Q: The target is a Streptomyces protein of the peptidase inhibitor family I36: MRIRKTVLAGAVALAGLGTALSTTGTAHAGSSGSAAVECASGYACLYYNSNSSGAIYRQLISVPDYAGYTFVASSKGNAGAGLPVKNNAASVDNWDFANGIRIYYNSNYGGVYQSIGAGGTANLNASLKNQNASGRFY

The starting minibinder is: QARRSRRNLSDKQKRELALAFLESIKATVSALLAAGDPRAPEVQEELEDRFVRFLRTIGAPDARELLRRLRQ

This is the structural model for those sequences.
């Protein structure tokens, strides 16, 4: 069954502007034909594991509260897939090559934060690893 | 913090990155508008501002055309 472009666009926006590609068939062994989710131009990407590895959450816009979003399997691995994004990220790969992203301890861009510059990649520091609640482009 | 090596990008690569961001912006704003999401104007303003800076920063060819496509 072919996915219509309009359906994919709607799913992208409604999923908190982070896209998870879901397949109805679960790959069990060998080569699956399903494409893994990758970071993409304009997104800031949060990863479950350090060093931009494991499951991914991609945000295209500022997110005032990561509650309700989940990591999905990525081209960098599936560790953490299905887990909440809030308070579970270890690293950030920012594919917005002109604007940085700040990851905050509290919802609504509150509390201590870590800035990851335009096009930057960083592990979350001791204050924010597994303590991420919101993220804003700056 | 590490930066990606965008300084070595060809004009083709810059255009591809800009088009990918543009398509994601259009899809996101269209979906919010279709859903009647009250955040749509704020999101559109944020994404347009960031896209303008993105085009300038990477040195995208055809920036005027890309901005025109954004506003269609």
């Amino acid at each position: 069954m072919r996915i219509r472009k309009t359906v994919l666009a709607g799913a992208v926006a409604l999923a908190g502007l982070g896209t998870a590609l879901s397949t109805t068939g679960t790959a069990h062994a060998g080569s699956s034909g399903s494409a893994a989710v990758e970071c993409a131009s304009g997104y800031a990407c949060l990863y479950y594991n350090s060093n931009s590895s494991g499951a991914i959450y991609r945000q295209l816009i500022s997110v005032p509260d990561y509650a309700g979003y989940t990591f999905v399997a990525s081209s960098k691995g599936n560790a953490g897939a299905g887990l909440p994004v809030k308070n579970n990220a270890a690293s950030v790969d920012n594919w917005d090559f002109a604007n940085g992203i700040r990851i905050y301890y509290n919802s609504n861009y509150g509390g201590v934060y870590q800035s990851i510059g335009a096009g930057g990649t960083a592990n979350l520091n001791a204050s924010l690893k597994n303590q991420n609640a919101s993220g804003r482009f700056y | 913090q590490a930066r990606r090596s965008r300084r070595n990008l060809s004009d083709k690569q810059k255009r591809e990155l800009a088009l990918a961001f543009l398509e994601s912006i259009k899809a996101t704003v269209s979906a919010l508008l279709a859903a009647g999401d009250p955040r749509a104007p704020e999101v559109q303003e944020e994404l347009e501002d960031r896209f303008v800076r993105f085009l300038r920063t990477i040195g995208a060819p055809d920036a005027r055309e890309l901005l025109r496509r954004l506003r269609q």

A: Every structure and outcome here is computed, and no affinity is measured.

Q: What does R50K do? In helix 2, the binder's R50 forms a salt bridge with the target's D96, hydrogen-bonds to the G42 and L60 backbones, and rests against F137 and N99, which its own backbone also bonds to.

A: The mutant is predicted to bind far more weakly. Lysine keeps the salt bridge and the bonds to G42 and L60, but loses N99 as the binder shifts. Charge alone seems insufficient: arginine's broad, flat guanidinium group can probably serve more partners at once.

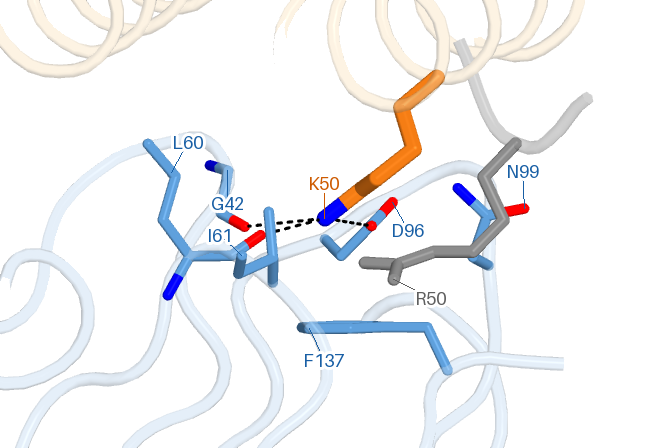
R50K with target G42, L60, D96, N99 and F137; the old side chain is gray, the new one orange and the target's residues blue. These views use one predicted model apiece and draw its polar contacts as dashes; a bond that most other predictions lack is treated as absent in the text.

Q: What about A2G, in the binder's opening loop? The alanine only grazes the target's G119 and G120.

A: It is predicted to be harmless, with no real gain. Glycine makes a backbone-to-backbone hydrogen bond with target T121, and its neighbors reach target A118 and A122. Contacts from a presumably flexible tail may count for little.

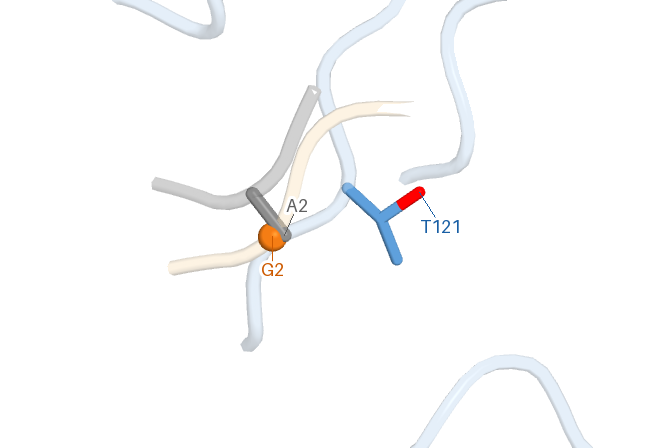
A2G with target T121.

Q: The binder's L17, in helix 1, lies against target S41 and F97 and bonds to S41 through its backbone. How does L17K fare?

A: The predicted effect is strongly negative. Lysine retains the backbone bond and touches F97, but the packing against S41 goes and the binder moves. A charged tip probably suits this spot less than leucine's nonpolar branch.

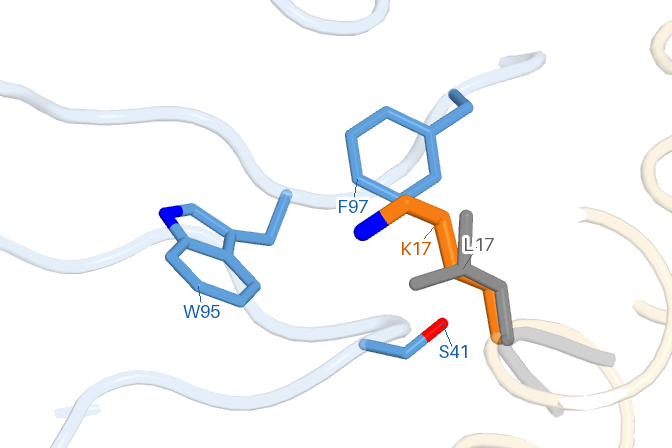
L17K with target S41, W95 and F97.

Q: What if R50L replaces the arginine that links target G42, L60, D96 and N99?

A: That is predicted to be very harmful, and no reliable binding arrangement emerges. Leucine has neither charge nor side-chain hydrogen-bond donors, so it likely leaves those polar partners unsatisfied.

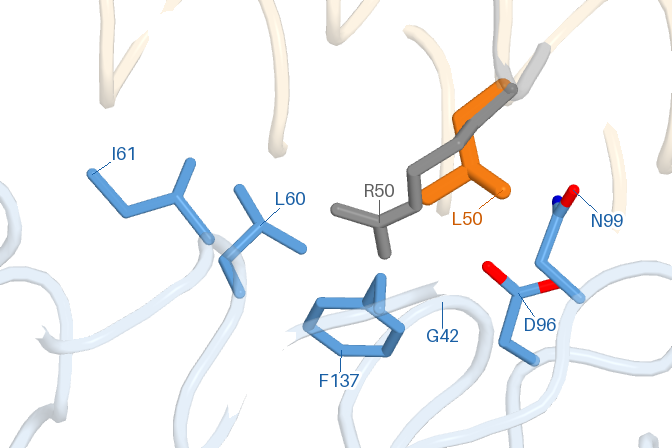
R50L laid onto the template's pose, with target G42, L60, D96, N99 and F137.

Q: The binder's R39, in helix 2, just brushes target I61. What happens with R39F?

A: Much weaker binding is predicted, and the binder cannot be placed with confidence. So slight an original contact doesn't explain this; the arginine may matter to the binder's own structure.

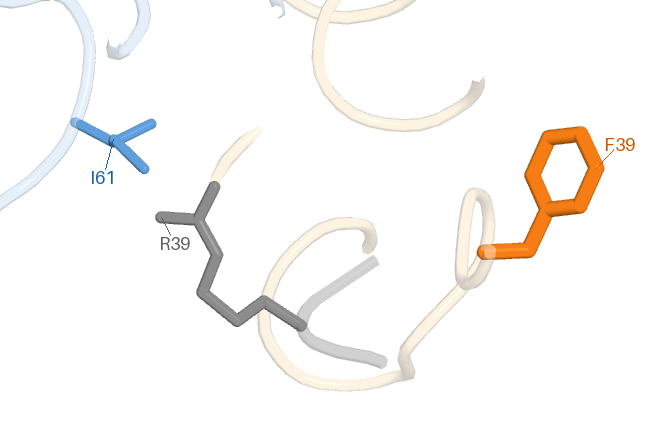
R39F laid onto the template's pose, with target I61.

Q: And R50Y, putting an aromatic ring where arginine meets target D96 and F137?

A: The predicted effect is severely negative, with no dependable model of the complex. Tyrosine's hydroxyl can hydrogen-bond, but a rigid, neutral side chain probably cannot reproduce the salt bridge and surrounding network.

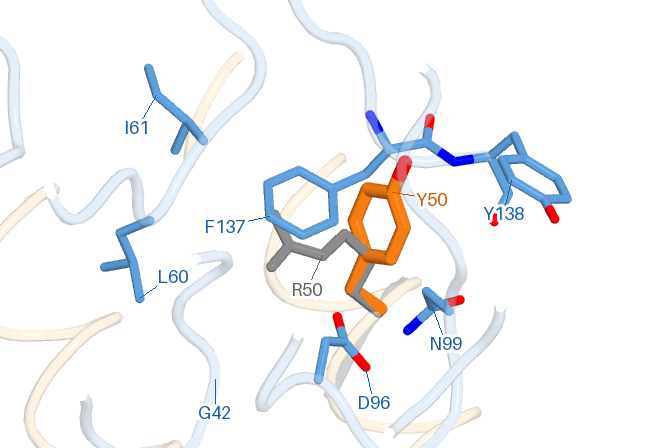
R50Y laid onto the template's pose, with target G42, L60, D96, N99, F137 and Y138.

Q: The binder's V43, in helix 2, sits against target I61. What does V43T change?

A: Predicted binding is about the same. Threonine still touches I61, probably because it shares valine's size and branched shape. The template remains the starting design.

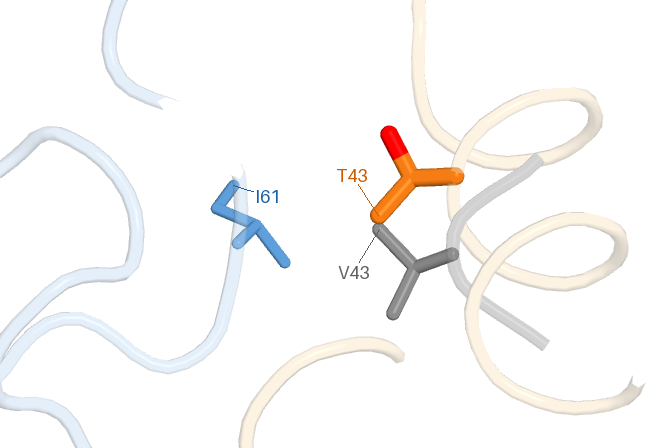
V43T with target I61.

Q: In helix 1, the binder's F21 covers target S41, G42 and L60. What comes of F21T?

A: This replacement is predicted to be highly harmful, leaving the binder's position uncertain. Threonine is likely too small to cover that surface, where the glycine leaves room for a ring to approach the target's backbone.

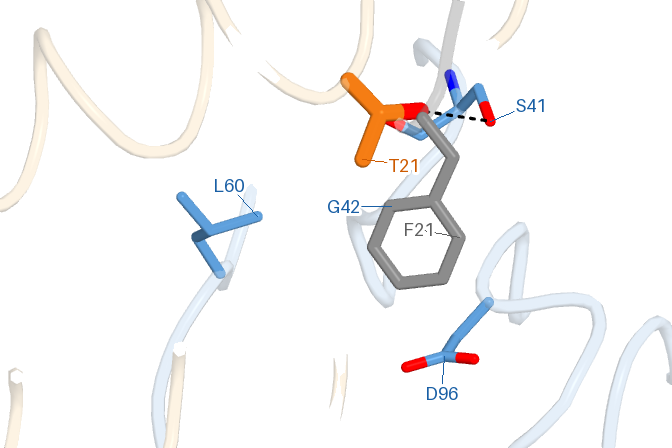
F21T with target S41, G42, L60 and D96.

Q: How about F21Y, which adds a hydroxyl to that same ring over S41, G42 and L60?

A: It is predicted to bind more weakly, though the drop is smaller than with threonine. Tyrosine keeps S41 and G42 and gains a hydrogen bond to target D96, but loses L60. The new bond apparently fails to repay the lost nonpolar contact, and it may compete with the binder's R50 for D96.

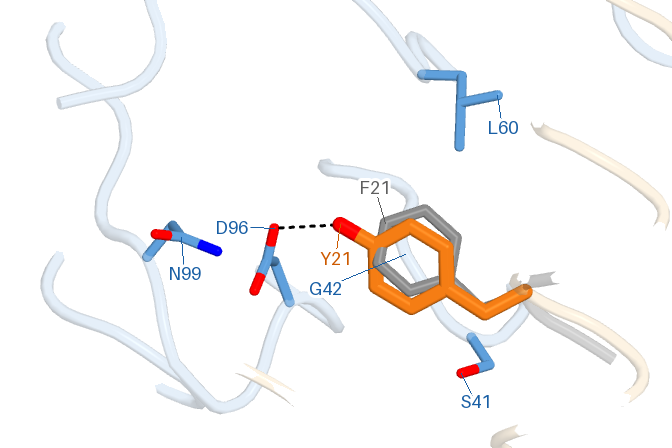
F21Y with target S41, G42, L60, D96 and N99.

Q: What does R50H do to the arginine's network around target D96?

A: It too is predicted to be very harmful, and yields no trustworthy placement. Histidine is shorter and mostly uncharged at neutral pH, so it probably cannot span the same partners.

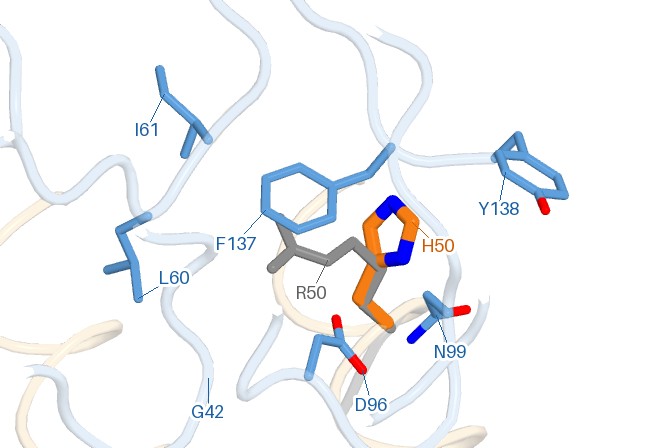
R50H laid onto the template's pose, with target G42, L60, D96, N99, F137 and Y138.

Q: The binder's D62 lies in a loop and has no lasting contact with the target. What about D62G?

A: The mutant is predicted to bind more tightly and becomes the template. The binder shifts, but glycine makes no steady contact either, so the contacts don't explain the gain. Extra loop freedom or the removal of a negative charge could contribute.

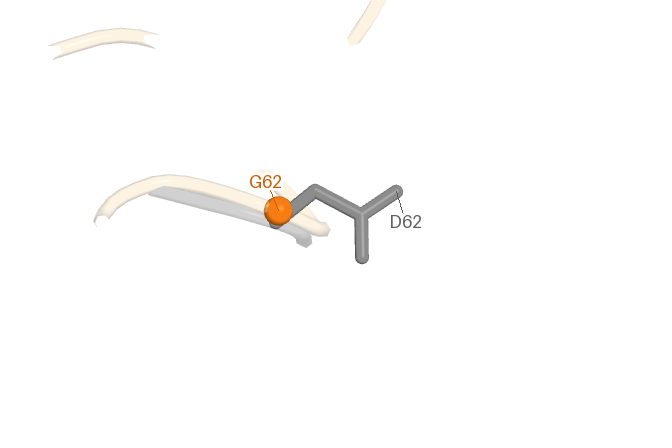
D62G, with no target residue close enough to be drawn.

Q: On that template, how does T57I fare? The binder's T57, in helix 2, rests on target A98.

A: Its predicted effect is negative. Isoleucine still meets A98, but the binder moves: its R53 gains a bond to the A98 backbone while its F54 loses touch with target D96. The larger side chain may nudge the helix out of a better fit.

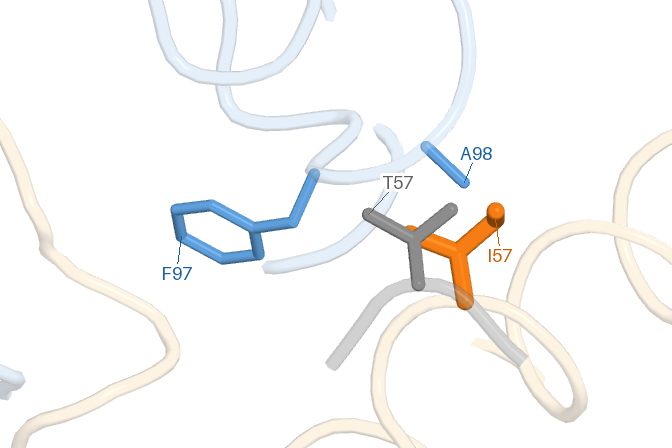
T57I with target F97 and A98.

Q: D49R reverses a charge in the binder's helix 2, where the aspartate has no stable target partner. What follows?

A: It is predicted to be helpful, so the template now carries D49R+D62G. The binder's placement changes, yet arginine finds no stable partner either. Any benefit is presumably indirect, perhaps through overall charge or the behavior of the helix that holds R50.

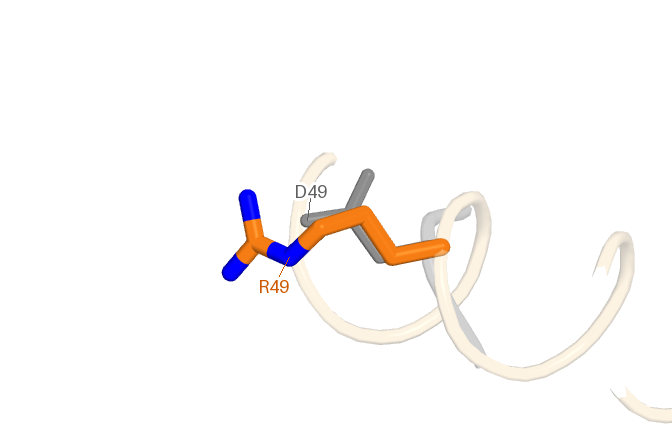
D49R, with no target residue close enough to be drawn.

Q: In this template, the binder's R50 still engages target G42, L60, D96, N99 and F137. What does R50T do?

A: Far weaker binding is predicted, without a credible docked arrangement. Threonine is polar but short and neutral, and the neighboring R49 evidently cannot stand in for the lost arginine.

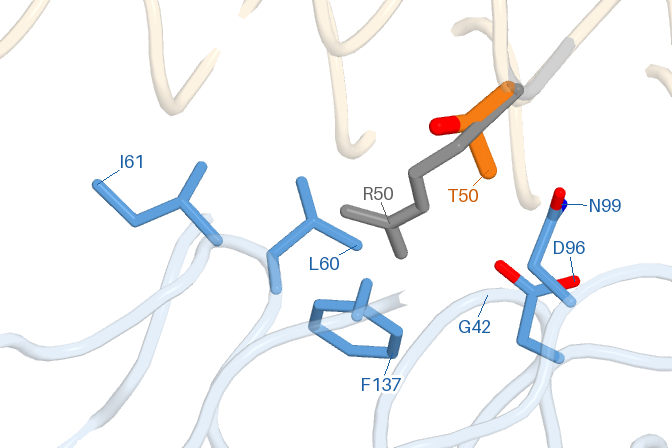
R50T laid onto the template's pose, with target G42, L60, D96, N99 and F137.

Q: And E42D? The binder's E42, in helix 2, makes no consistent target contact.

A: The predicted effect is neutral. Aspartate also stays clear of the target, although the binder shifts and its R6 meets target F97. Shortening an acidic side chain outside the interface probably changes little.

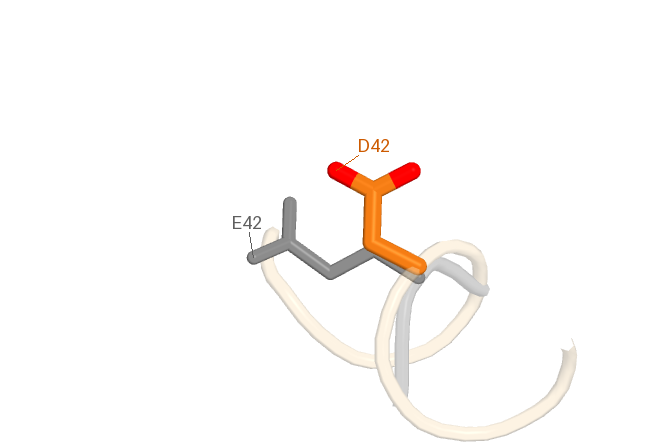
E42D, with no target residue close enough to be drawn.

Q: In the current template, the binder's loop residue R6 has no steady hold on the target. What happens with R6K?

A: It is predicted to be harmless, but no better. Lysine settles against target F97, and in the shifted complex the binder's T28 reaches target A15. As with A2G, an added contact from this loop seems worth little.

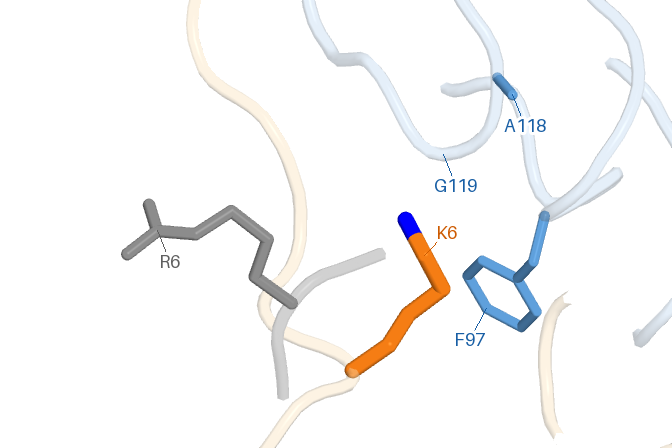
R6K with the old binder laid onto the new pose, and target F97, A118 and G119.

Q: The binder's S24, in helix 1, nestles against target Y43 and L60. What does S24T do?

A: Predicted binding is essentially unchanged, and the template stays. Threonine keeps both contacts. As the binder shifts, its E46 gains contacts with target I61 and the S62 backbone, while its F21 loses L60, so gains and losses may cancel.

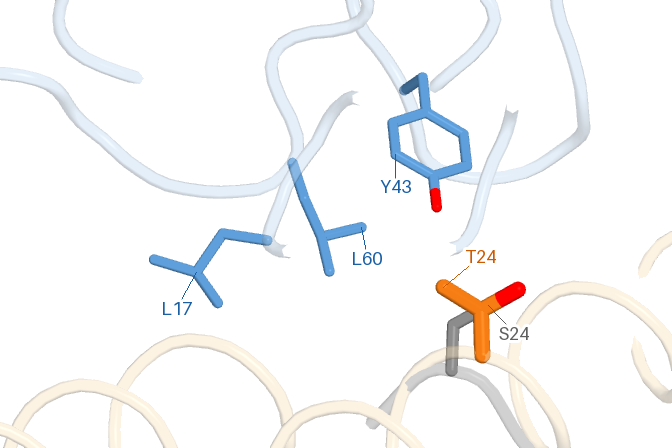
S24T with target Y43 and L60.

Q: Which design is best overall?

A: The D49R+D62G mutant, which has a confidently modelled interface and is predicted to bind more tightly than the start: QARRSRRNLSDKQKRELALAFLESIKATVSALLAAGDPRAPEVQEELERRFVRFLRTIGAPGARELLRRLRQ

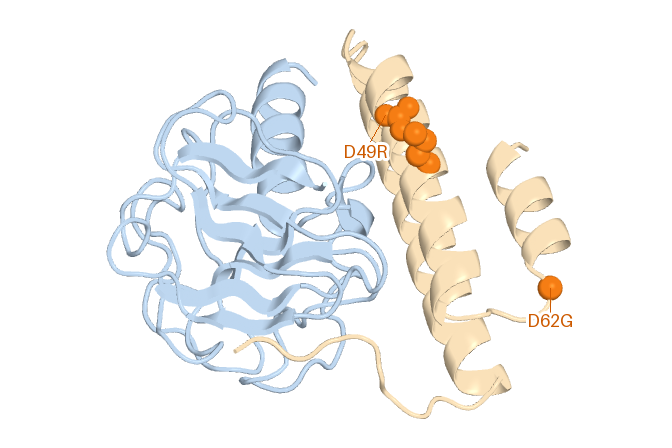
The final complex, with the target pale blue, the binder pale orange and the D49R and D62G replacements as orange spheres.

Q: What does this target want from a binder?

A: The predictions favor arginine at binder position 50, joining target D96, N99, F137 and the G42 and L60 backbones. Even lysine falls far short. They also favor phenylalanine at 21, over target S41, G42 and L60, and leucine at 17, against target S41 and F97.

Around this core, small side chains suit the binder: serine or threonine at 24, valine or threonine at 43, and threonine rather than isoleucine at 57. The binder's L47 meets target L60 and I61, its F54 meets D96 and F97, and its E46 and R53 hydrogen-bond to S62 and N99, though none of these binder positions is tested by replacement.

The predictions argue against replacing the binder's R50, shrinking F21 or adding a hydroxyl to it, and putting lysine at 17 or phenylalanine at 39. An extra hydrogen bond is no guarantee of improvement. Both predicted gains come from replacing aspartates that have no steady target contact, while leaving the core residues in place.